# Tuning a nanobody against a YlxR family protein

The starting design is a nanobody that sits against a YlxR family protein from Glycomycetaceae, using its CDR2 and CDR3 loops to contact mainly loops of the target. All structures and binding effects here are computed, and none has been measured.

Target sequence: MKQTKGAARVRSPREEVDLPVVRNARPIRTCAGCRKRTTADRLLRIVADPTSRTGGEPVRLLPDPKRRLSGRGVHVHRSGQCLELALRKRALGRALRVEGKVDAGAVRTFFDSEA

Starting nanobody: QVQLVESGGGLVQAGGSLRLSCGASGTTSGLAAMGWYRQASGKQRELVASITSGGYTRYADSVKGRFTISRDNAKNTVYLQMNSLKPEDTAVYYCKAWFDRGGRIVGYWGQGTQVTVSS

Co-folded model of the target and the binder:
Amino acid sequence: MKQTKGAARVRSPREEVDLPVVRNARPIRTCAGCRKRTTADRLLRIVADPTSRTGGEPVRLLPDPKRRLSGRGVHVHRSGQCLELALRKRALGRALRVEGKVDAGAVRTFFDSEA
Amino acid sequence: QVQLVESGGGLVQAGGSLRLSCGASGTTSGLAAMGWYRQASGKQRELVASITSGGYTRYADSVKGRFTISRDNAKNTVYLQMNSLKPEDTAVYYCKAWFDRGGRIVGYWGQGTQVTVSS
């Protein structure tokens, strides 16, 4: 019998949850925009397009909603505000080890199409 | 450590079609993307199309609507369907594969296949 319920507890302003949350299938990640922590399934994973890392040009960022893409990833809330905050802070490029500018167009389009 | 084998090139009349294939073999763990470049005589090699392991594609403007890249996820194989070919598509076409090796992107090239489009 495995009692792992006490390993991690999700802390939120709504502490009405009766059960401690120990979720091995839903890792906790930090939004690169607002810096709040939540489960990875509530965030969009973003990766750099490996085919655009040839220097001089902006590196294309790709949305990875199903967490299938290879490589280093960074997470943001599925909101334009968090995306733009992360871009202003250069947090996406830093986390993805991109030298130079990034092109967030595909991620913006992804958010627009989800609406 | 990785070998790329292209096939499908040749001579075709303008307006015709060809399908290129490229298979990756050897140490293929970490395959992140595959794609095609081309180089016409006297010109720089340019990206034609690429596809990531998750299915994201990129195309040169000059081939959009005429060329389609696809991949077989199980076989480490990429295909380029080339329709409505024009004489300016004449070039050597090179397969490229990108691998994620411990956080670094490492690229491998095929030896190229000639595509010649006659008018």

Numbering is sequential along each chain, and residues are the binder's unless marked as the target's. In CDR2, Ser50 and Arg58 hydrogen-bond to target Thr51, and the Thr57 backbone bonds to target Arg60. Tyr56 rests on target Leu62, Pro63 and Leu69 and bonds to that proline's backbone. In CDR3, Trp98 lies against target Thr51, Ile105 meets target Pro50, and Asp100 hydrogen-bonds to the backbone of target Gly71.

Each mutant is built from and compared with the baseline, the best design so far.

## 1. W98S/D100L

Which direction does binding move with W98S/D100L? Sharply downward, by prediction. No reliable pose emerges. Serine lacks the broad ring that covers target Thr51, and leucine's side chain cannot hydrogen-bond to target Gly71. Either loss could be responsible.

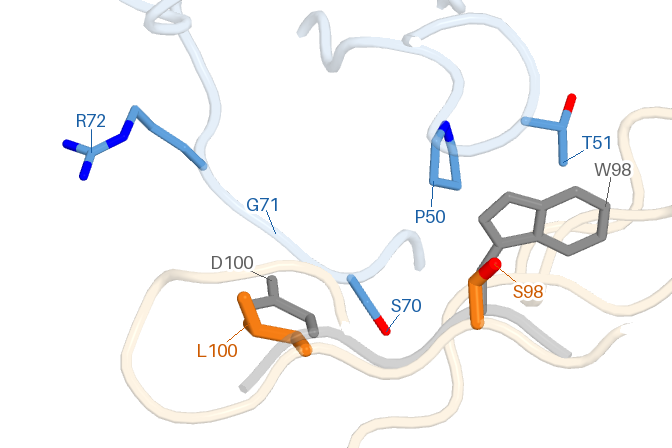
W98S/D100L overlaid on the earlier pose near target Pro50, Thr51 and Gly71, with old side chains gray, new ones orange and target residues blue. The close-ups each come from a single predicted structure, whose polar contacts are dashed; a bond that most other predictions lack is treated as absent in the text.

## 2. Y56N/I105S

Can you tell whether Y56N/I105S damages the interface? Yes, predicted binding suffers badly. The mutant has no convincing placement. Smaller polar side chains replace those covering target Leu62, Pro63, Leu69 and Pro50, so lost nonpolar contact is a plausible cause.

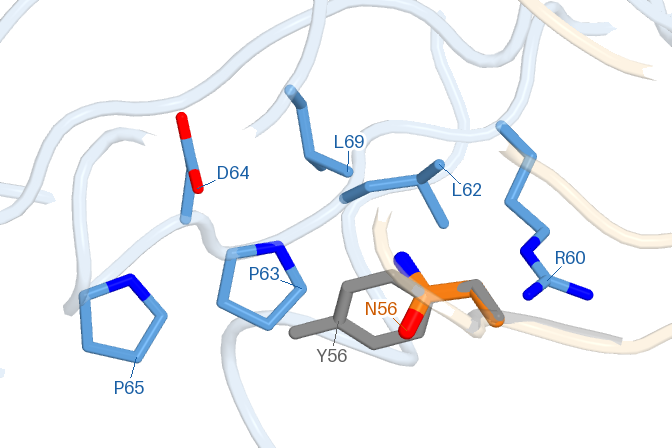
Y56N overlaid on the earlier pose beside target Leu62, Pro63 and Leu69.

## 3. Y56G/D100G

How would you describe the impact of Y56G/D100G on binding? Strongly negative, the prediction says. The pose becomes uncertain. The glycines remove both the ring on target Leu62 and Pro63 and the carboxylate near target Gly71, and may also loosen the loops.

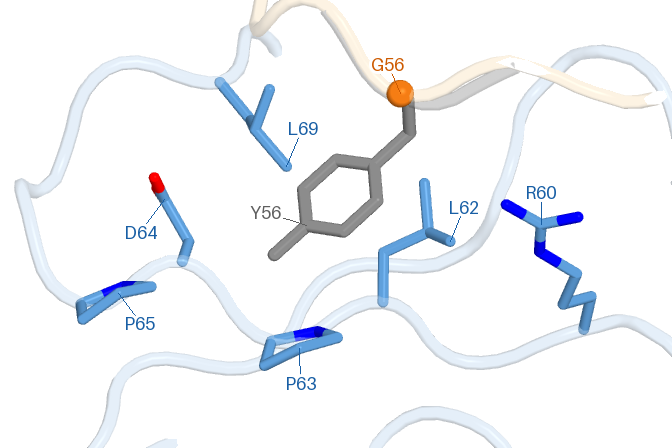
Y56G overlaid on the earlier pose near target Leu62, Pro63 and Leu69.

## 4. A32L/T52V

Which way does binding move with A32L/T52V? Upward, by prediction. In CDR1, Ala32 only grazes target Pro50 and Ser70, whereas leucine reaches far enough to pack against both. Valine trades the hydroxyl of Thr52 for a methyl and turns a faint contact with target Leu62 into a close one. Ile105 also picks up target Arg53. Better nonpolar packing probably explains the gain, and both swaps enter the baseline.

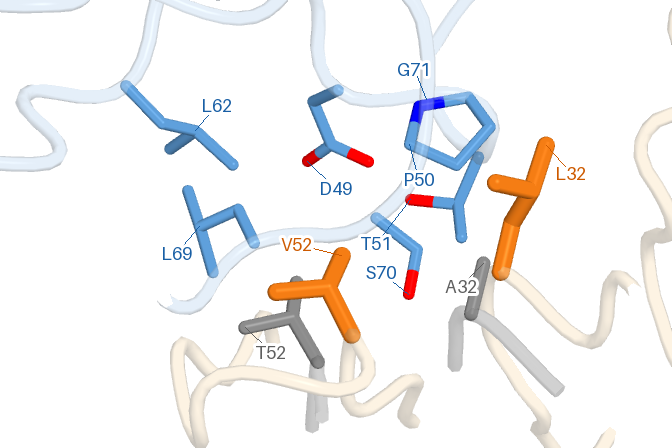
A32L/T52V among target Pro50, Leu62, Leu69 and Ser70.

## 5. S50Q/S53F

Does S50Q/S53F damage the interface? Yes, binding is expected to suffer. Gln50 keeps serine's hydrogen bond to target Thr51, and Phe53 bonds through its backbone to target Ser70, which Ser53 hardly reaches. However, Tyr56 loses target Pro63 and Thr57 loses target Arg60. The added bulk may displace CDR2.

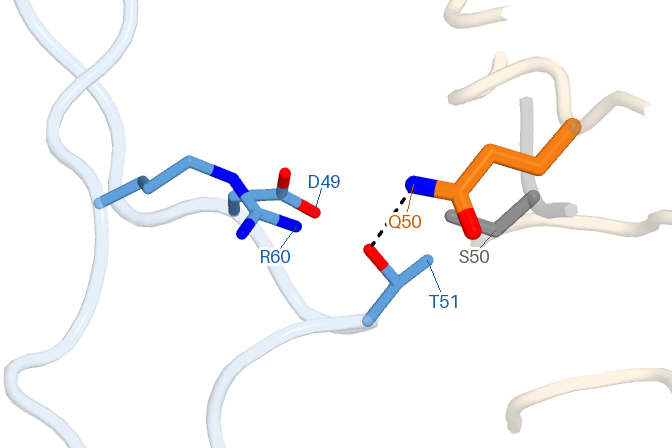
S50Q near target Asp49, Thr51 and Arg60.

## 6. D100N

What is the impact of D100N on binding? Negligible, the prediction suggests. In this baseline Asp100 only brushes target Gly71, and neutral asparagine makes no lasting contact. The charge seems to matter little at this stage, and Asp100 stays.

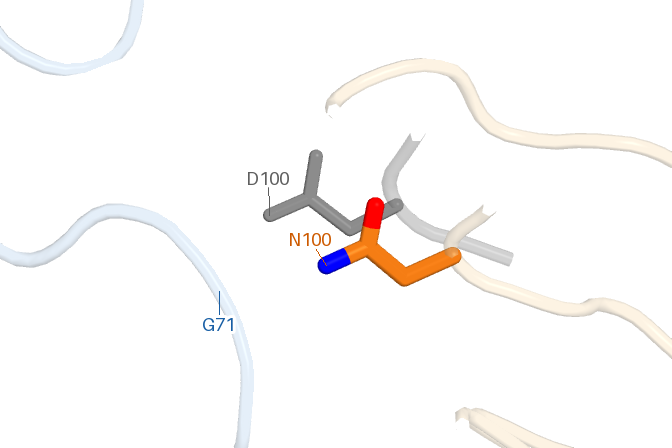
D100N beside target Gly71.

## 7. Y56R/R58S

Which direction does binding move with Y56R/R58S? Steeply downward, as modelled. No dependable pose remains. Arg56 puts a charge where a ring covers target Leu62 and Pro63. Ser58 removes a positive charge near target Arg60, but is probably too short to keep the contacts with target Thr51 and Ser52.

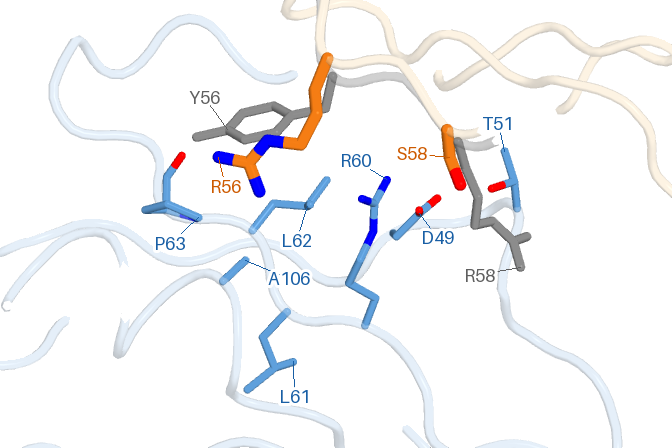
Y56R/R58S overlaid on the earlier pose near target Thr51, Arg60, Leu62 and Pro63.

## 8. L32I/G102Y

Can you tell whether L32I/G102Y harms the interface? It likely does not, as predicted binding holds. Isoleucine covers target Pro50 and Ser70 as leucine does, while position 102 in CDR3 makes no steady contact as glycine or tyrosine. Ile105 slips off target Arg53 without evident cost. Neither swap is kept.

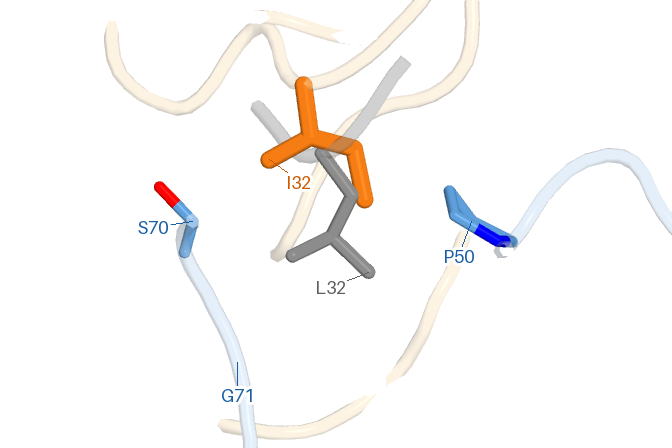
L32I beside target Pro50, Ser70 and Gly71.

## 9. G54I

How would you describe the impact of G54I? Strongly positive for predicted binding. Gly54 in CDR2 scarcely meets target Leu69, but isoleucine packs against target Asp64, Arg68 and Leu69. Leu32 and Val52 also close on that leucine, and Asp100 regains its bond to target Gly71. Tyr56 releases target Leu69, and Ile105 releases target Arg53.

Isoleucine appears to fill an empty space and complete a hydrophobic cluster around target Leu69. This mutant becomes the baseline.

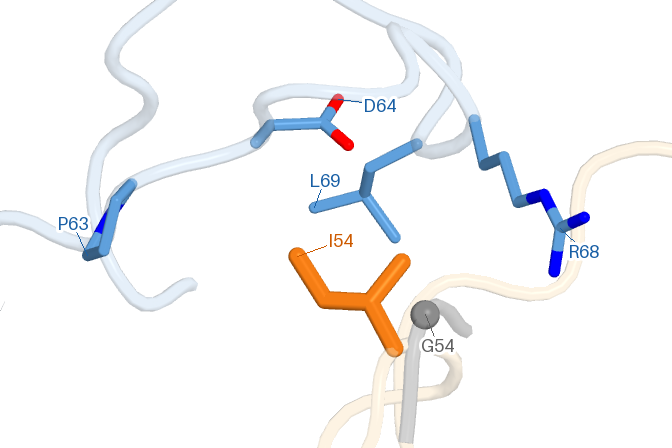
G54I against target Asp64, Arg68 and Leu69.

## 10. W98Q/I105Y

Where does binding go with W98Q/I105Y? Downward, by prediction. Trp98 covers target Pro50 and Thr51, whereas glutamine contacts only the proline, adding a bond to its backbone. Tyr105 meets that proline as isoleucine does. Arg58 loses a bond to target Thr51 and its contact with target Ser52. Poorer coverage of this loop may explain the drop.

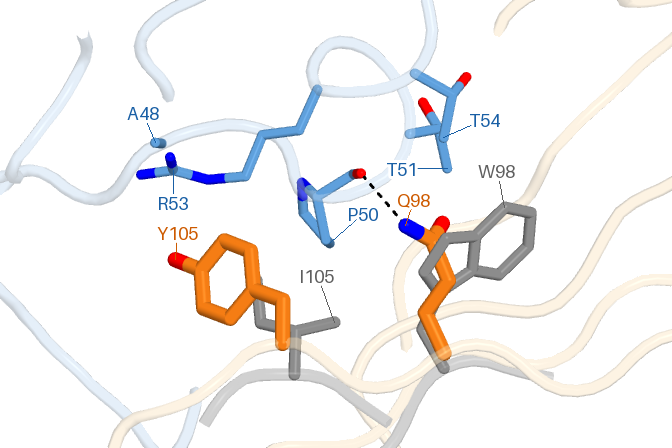
W98Q/I105Y near target Pro50, Thr51 and Arg53.

## 11. I54V/D100L

Does I54V/D100L damage the interface? Yes, predicted binding suffers greatly. Valine, one carbon smaller, keeps none of the contacts with target Asp64, Arg68 and Leu69. Leu100 gives up aspartate's packing on target Ser70 and bond to target Gly71. Tyr56 returns to target Leu69, but Leu32 and Val52 leave it, and Arg58 nears the like-charged target Arg60. Either swap could contribute.

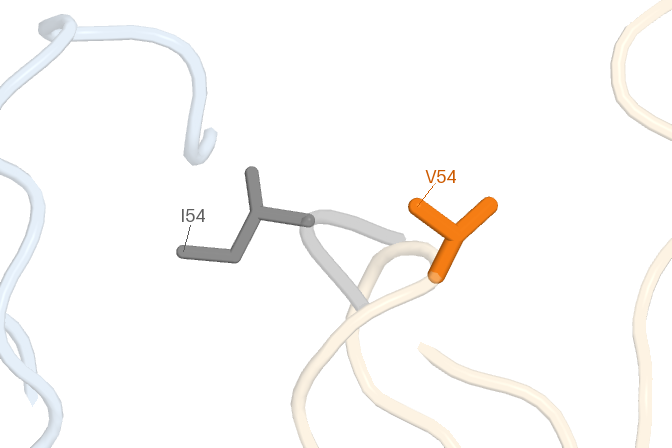
I54V with the old binder overlaid on the new pose, where no target residue is close enough to draw.

## 12. S53T/Y56F

What impact does S53T/Y56F have on binding? A positive one, the prediction says. Thr53 only skims target Leu69, as serine does. Phe56 keeps the ring on target Leu62 and Pro63 but loses the hydrogen bond, which therefore seems dispensable. Ile105 regains target Arg53. These contacts do not clearly explain the gain, and both swaps join the baseline.

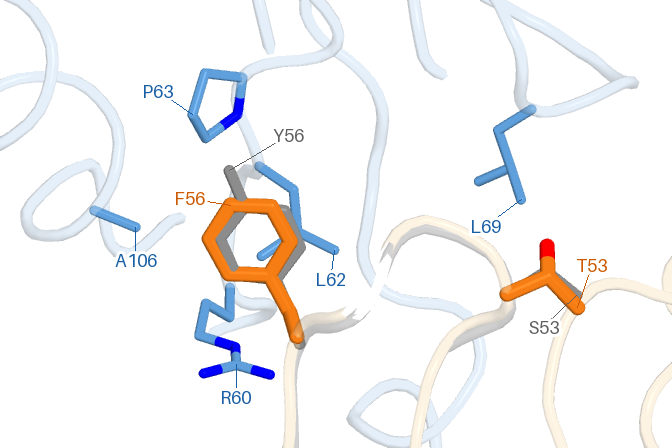
S53T/Y56F near target Leu62, Pro63 and Leu69.

## 13. R58L

Which direction does binding move with R58L? Nowhere; the prediction stays about flat. Leucine retains target Ser52 but loses arginine's bonds to target Thr51 and contact with target Arg60. Removing a positive charge beside that target arginine may offset the losses. Arg58 stays.

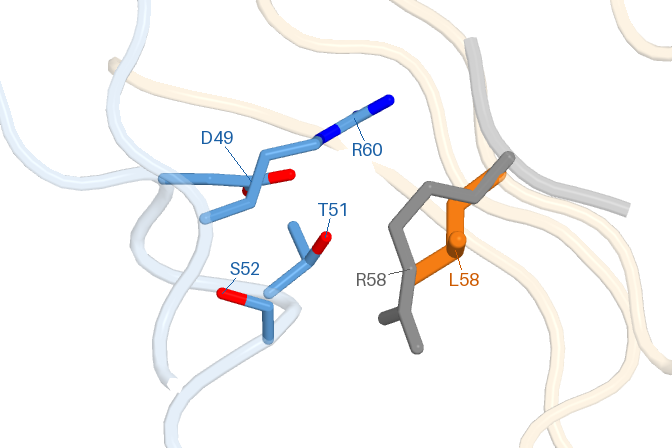
R58L near target Thr51, Ser52 and Arg60.

## 14. A33S/F56L

Can you tell whether A33S/F56L harms the interface? Yes, binding is expected to suffer severely. The complex has no trustworthy pose. Ser33 adds a hydroxyl in CDR1, where alanine lightly touches target Pro50 and Thr51. Leu56 is nonpolar but lacks the flat ring that suits target Leu62 and Pro63. That shape may matter, though the serine could also be responsible.

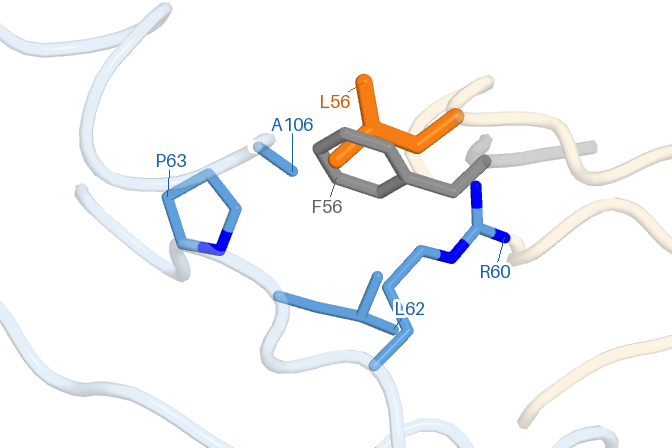
F56L near target Arg60, Leu62 and Pro63.

## 15. I54V/T57P

How would you describe the impact of I54V/T57P? Strongly negative for predicted binding. Val54 keeps target Leu69 but misses target Asp64 and Arg68. Proline has no backbone NH, and position 57 loses its bond to target Arg60, which Phe56 takes up. Arg58 forms a salt bridge with target Asp49 but sits near the positive target Arg60.

Leu32 and Val52 leave target Leu69, and Asp100 loses its bond to target Gly71. The new polar contacts apparently cannot compensate.

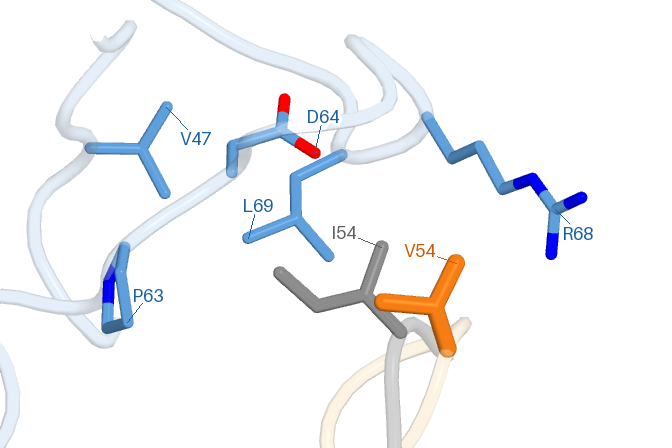
I54V near target Asp64, Arg68 and Leu69.

## 16. I54G

Which way does binding move with I54G? Far downward, by prediction. Glycine loses target Asp64 and Arg68 and only grazes target Leu69. Leu32 and Val52 let go of that leucine, Asp100's bond to target Gly71 breaks, and Arg58's charge nears target Arg60. This single swap suggests that Ile54 supports contacts well beyond its own.

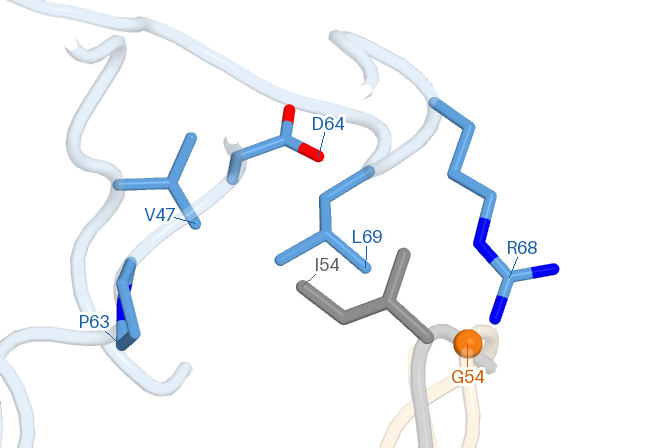
I54G near target Asp64, Arg68 and Leu69.

## 17. I54Y

Does I54Y damage the interface? Yes, modelled binding suffers heavily. Tyrosine still reaches target Arg68 and Leu69, but not target Asp64. Again Leu32 and Val52 lose target Leu69, and Asp100 loses its bond to target Gly71. With glycine, valine and tyrosine all falling short, the site seems to need isoleucine's size and shape.

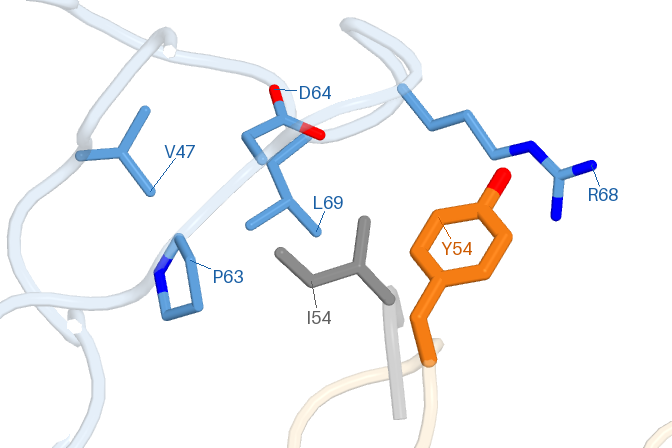
I54Y near target Asp64, Arg68 and Leu69.

## 18. F56Y/I105V

What is the impact of F56Y/I105V on binding? Negligible, according to the prediction. Tyr56 keeps phenylalanine's packing and restores the bond to the backbone of target Pro63. The shorter Val105 holds target Pro50 but loses target Arg53. Both changes may be minor, or they may cancel. The baseline stands.

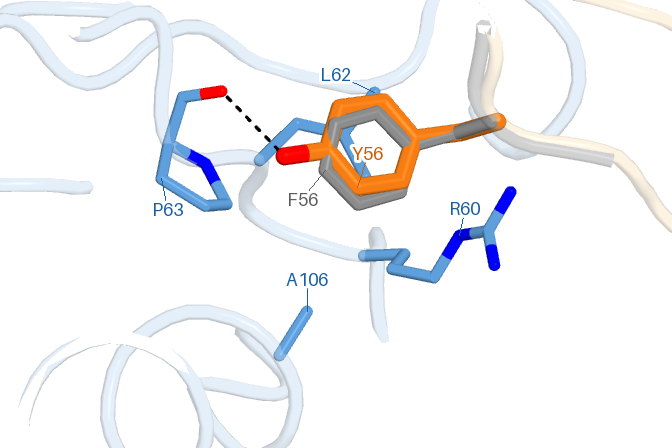
F56Y near target Leu62 and Pro63.

## What this target wants from a binder

The best design comes from mutant 12 and carries A32L/T52V/S53T/G54I/Y56F. It has a confidently modelled interface and is predicted to bind far better than the start.

Final nanobody: QVQLVESGGGLVQAGGSLRLSCGASGTTSGLLAMGWYRQASGKQRELVASIVTIGFTRYADSVKGRFTISRDNAKNTVYLQMNSLKPEDTAVYYCKAWFDRGGRIVGYWGQGTQVTVSS

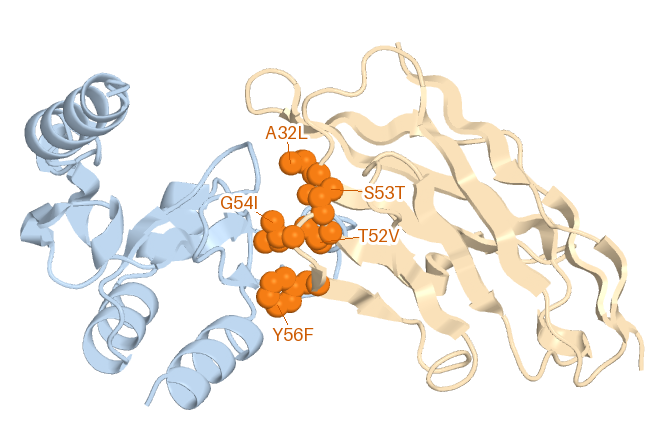
The final complex, with the target pale blue, the binder pale orange and side chains that differ from the start as orange spheres.

The predictions favor a close nonpolar fit around target Leu69, with isoleucine at 54, valine at 52 and leucine at 32, where isoleucine also served in an earlier baseline. They favor phenylalanine or tyrosine at 56, over target Leu62 and Pro63. Every mutant lacking that ring loses its pose, although each carries a second swap.

The favored design also keeps Trp98 and Ile105 on target Pro50, Ser50 bonded to target Thr51, the Thr57 backbone bonded to target Arg60, and Asp100 bonded to target Gly71. Positions 58, 102 and 105 appear more forgiving, accepting leucine, tyrosine and valine respectively.

Above all, the predictions argue against a smaller residue or a bulky ring at 54. Paired swaps also caution against shrinking Trp98, placing proline at 57, or enlarging 50 and 53 together. Extra hydrogen bonds or a salt bridge do not rescue predicted binding in mutants that lose nonpolar packing.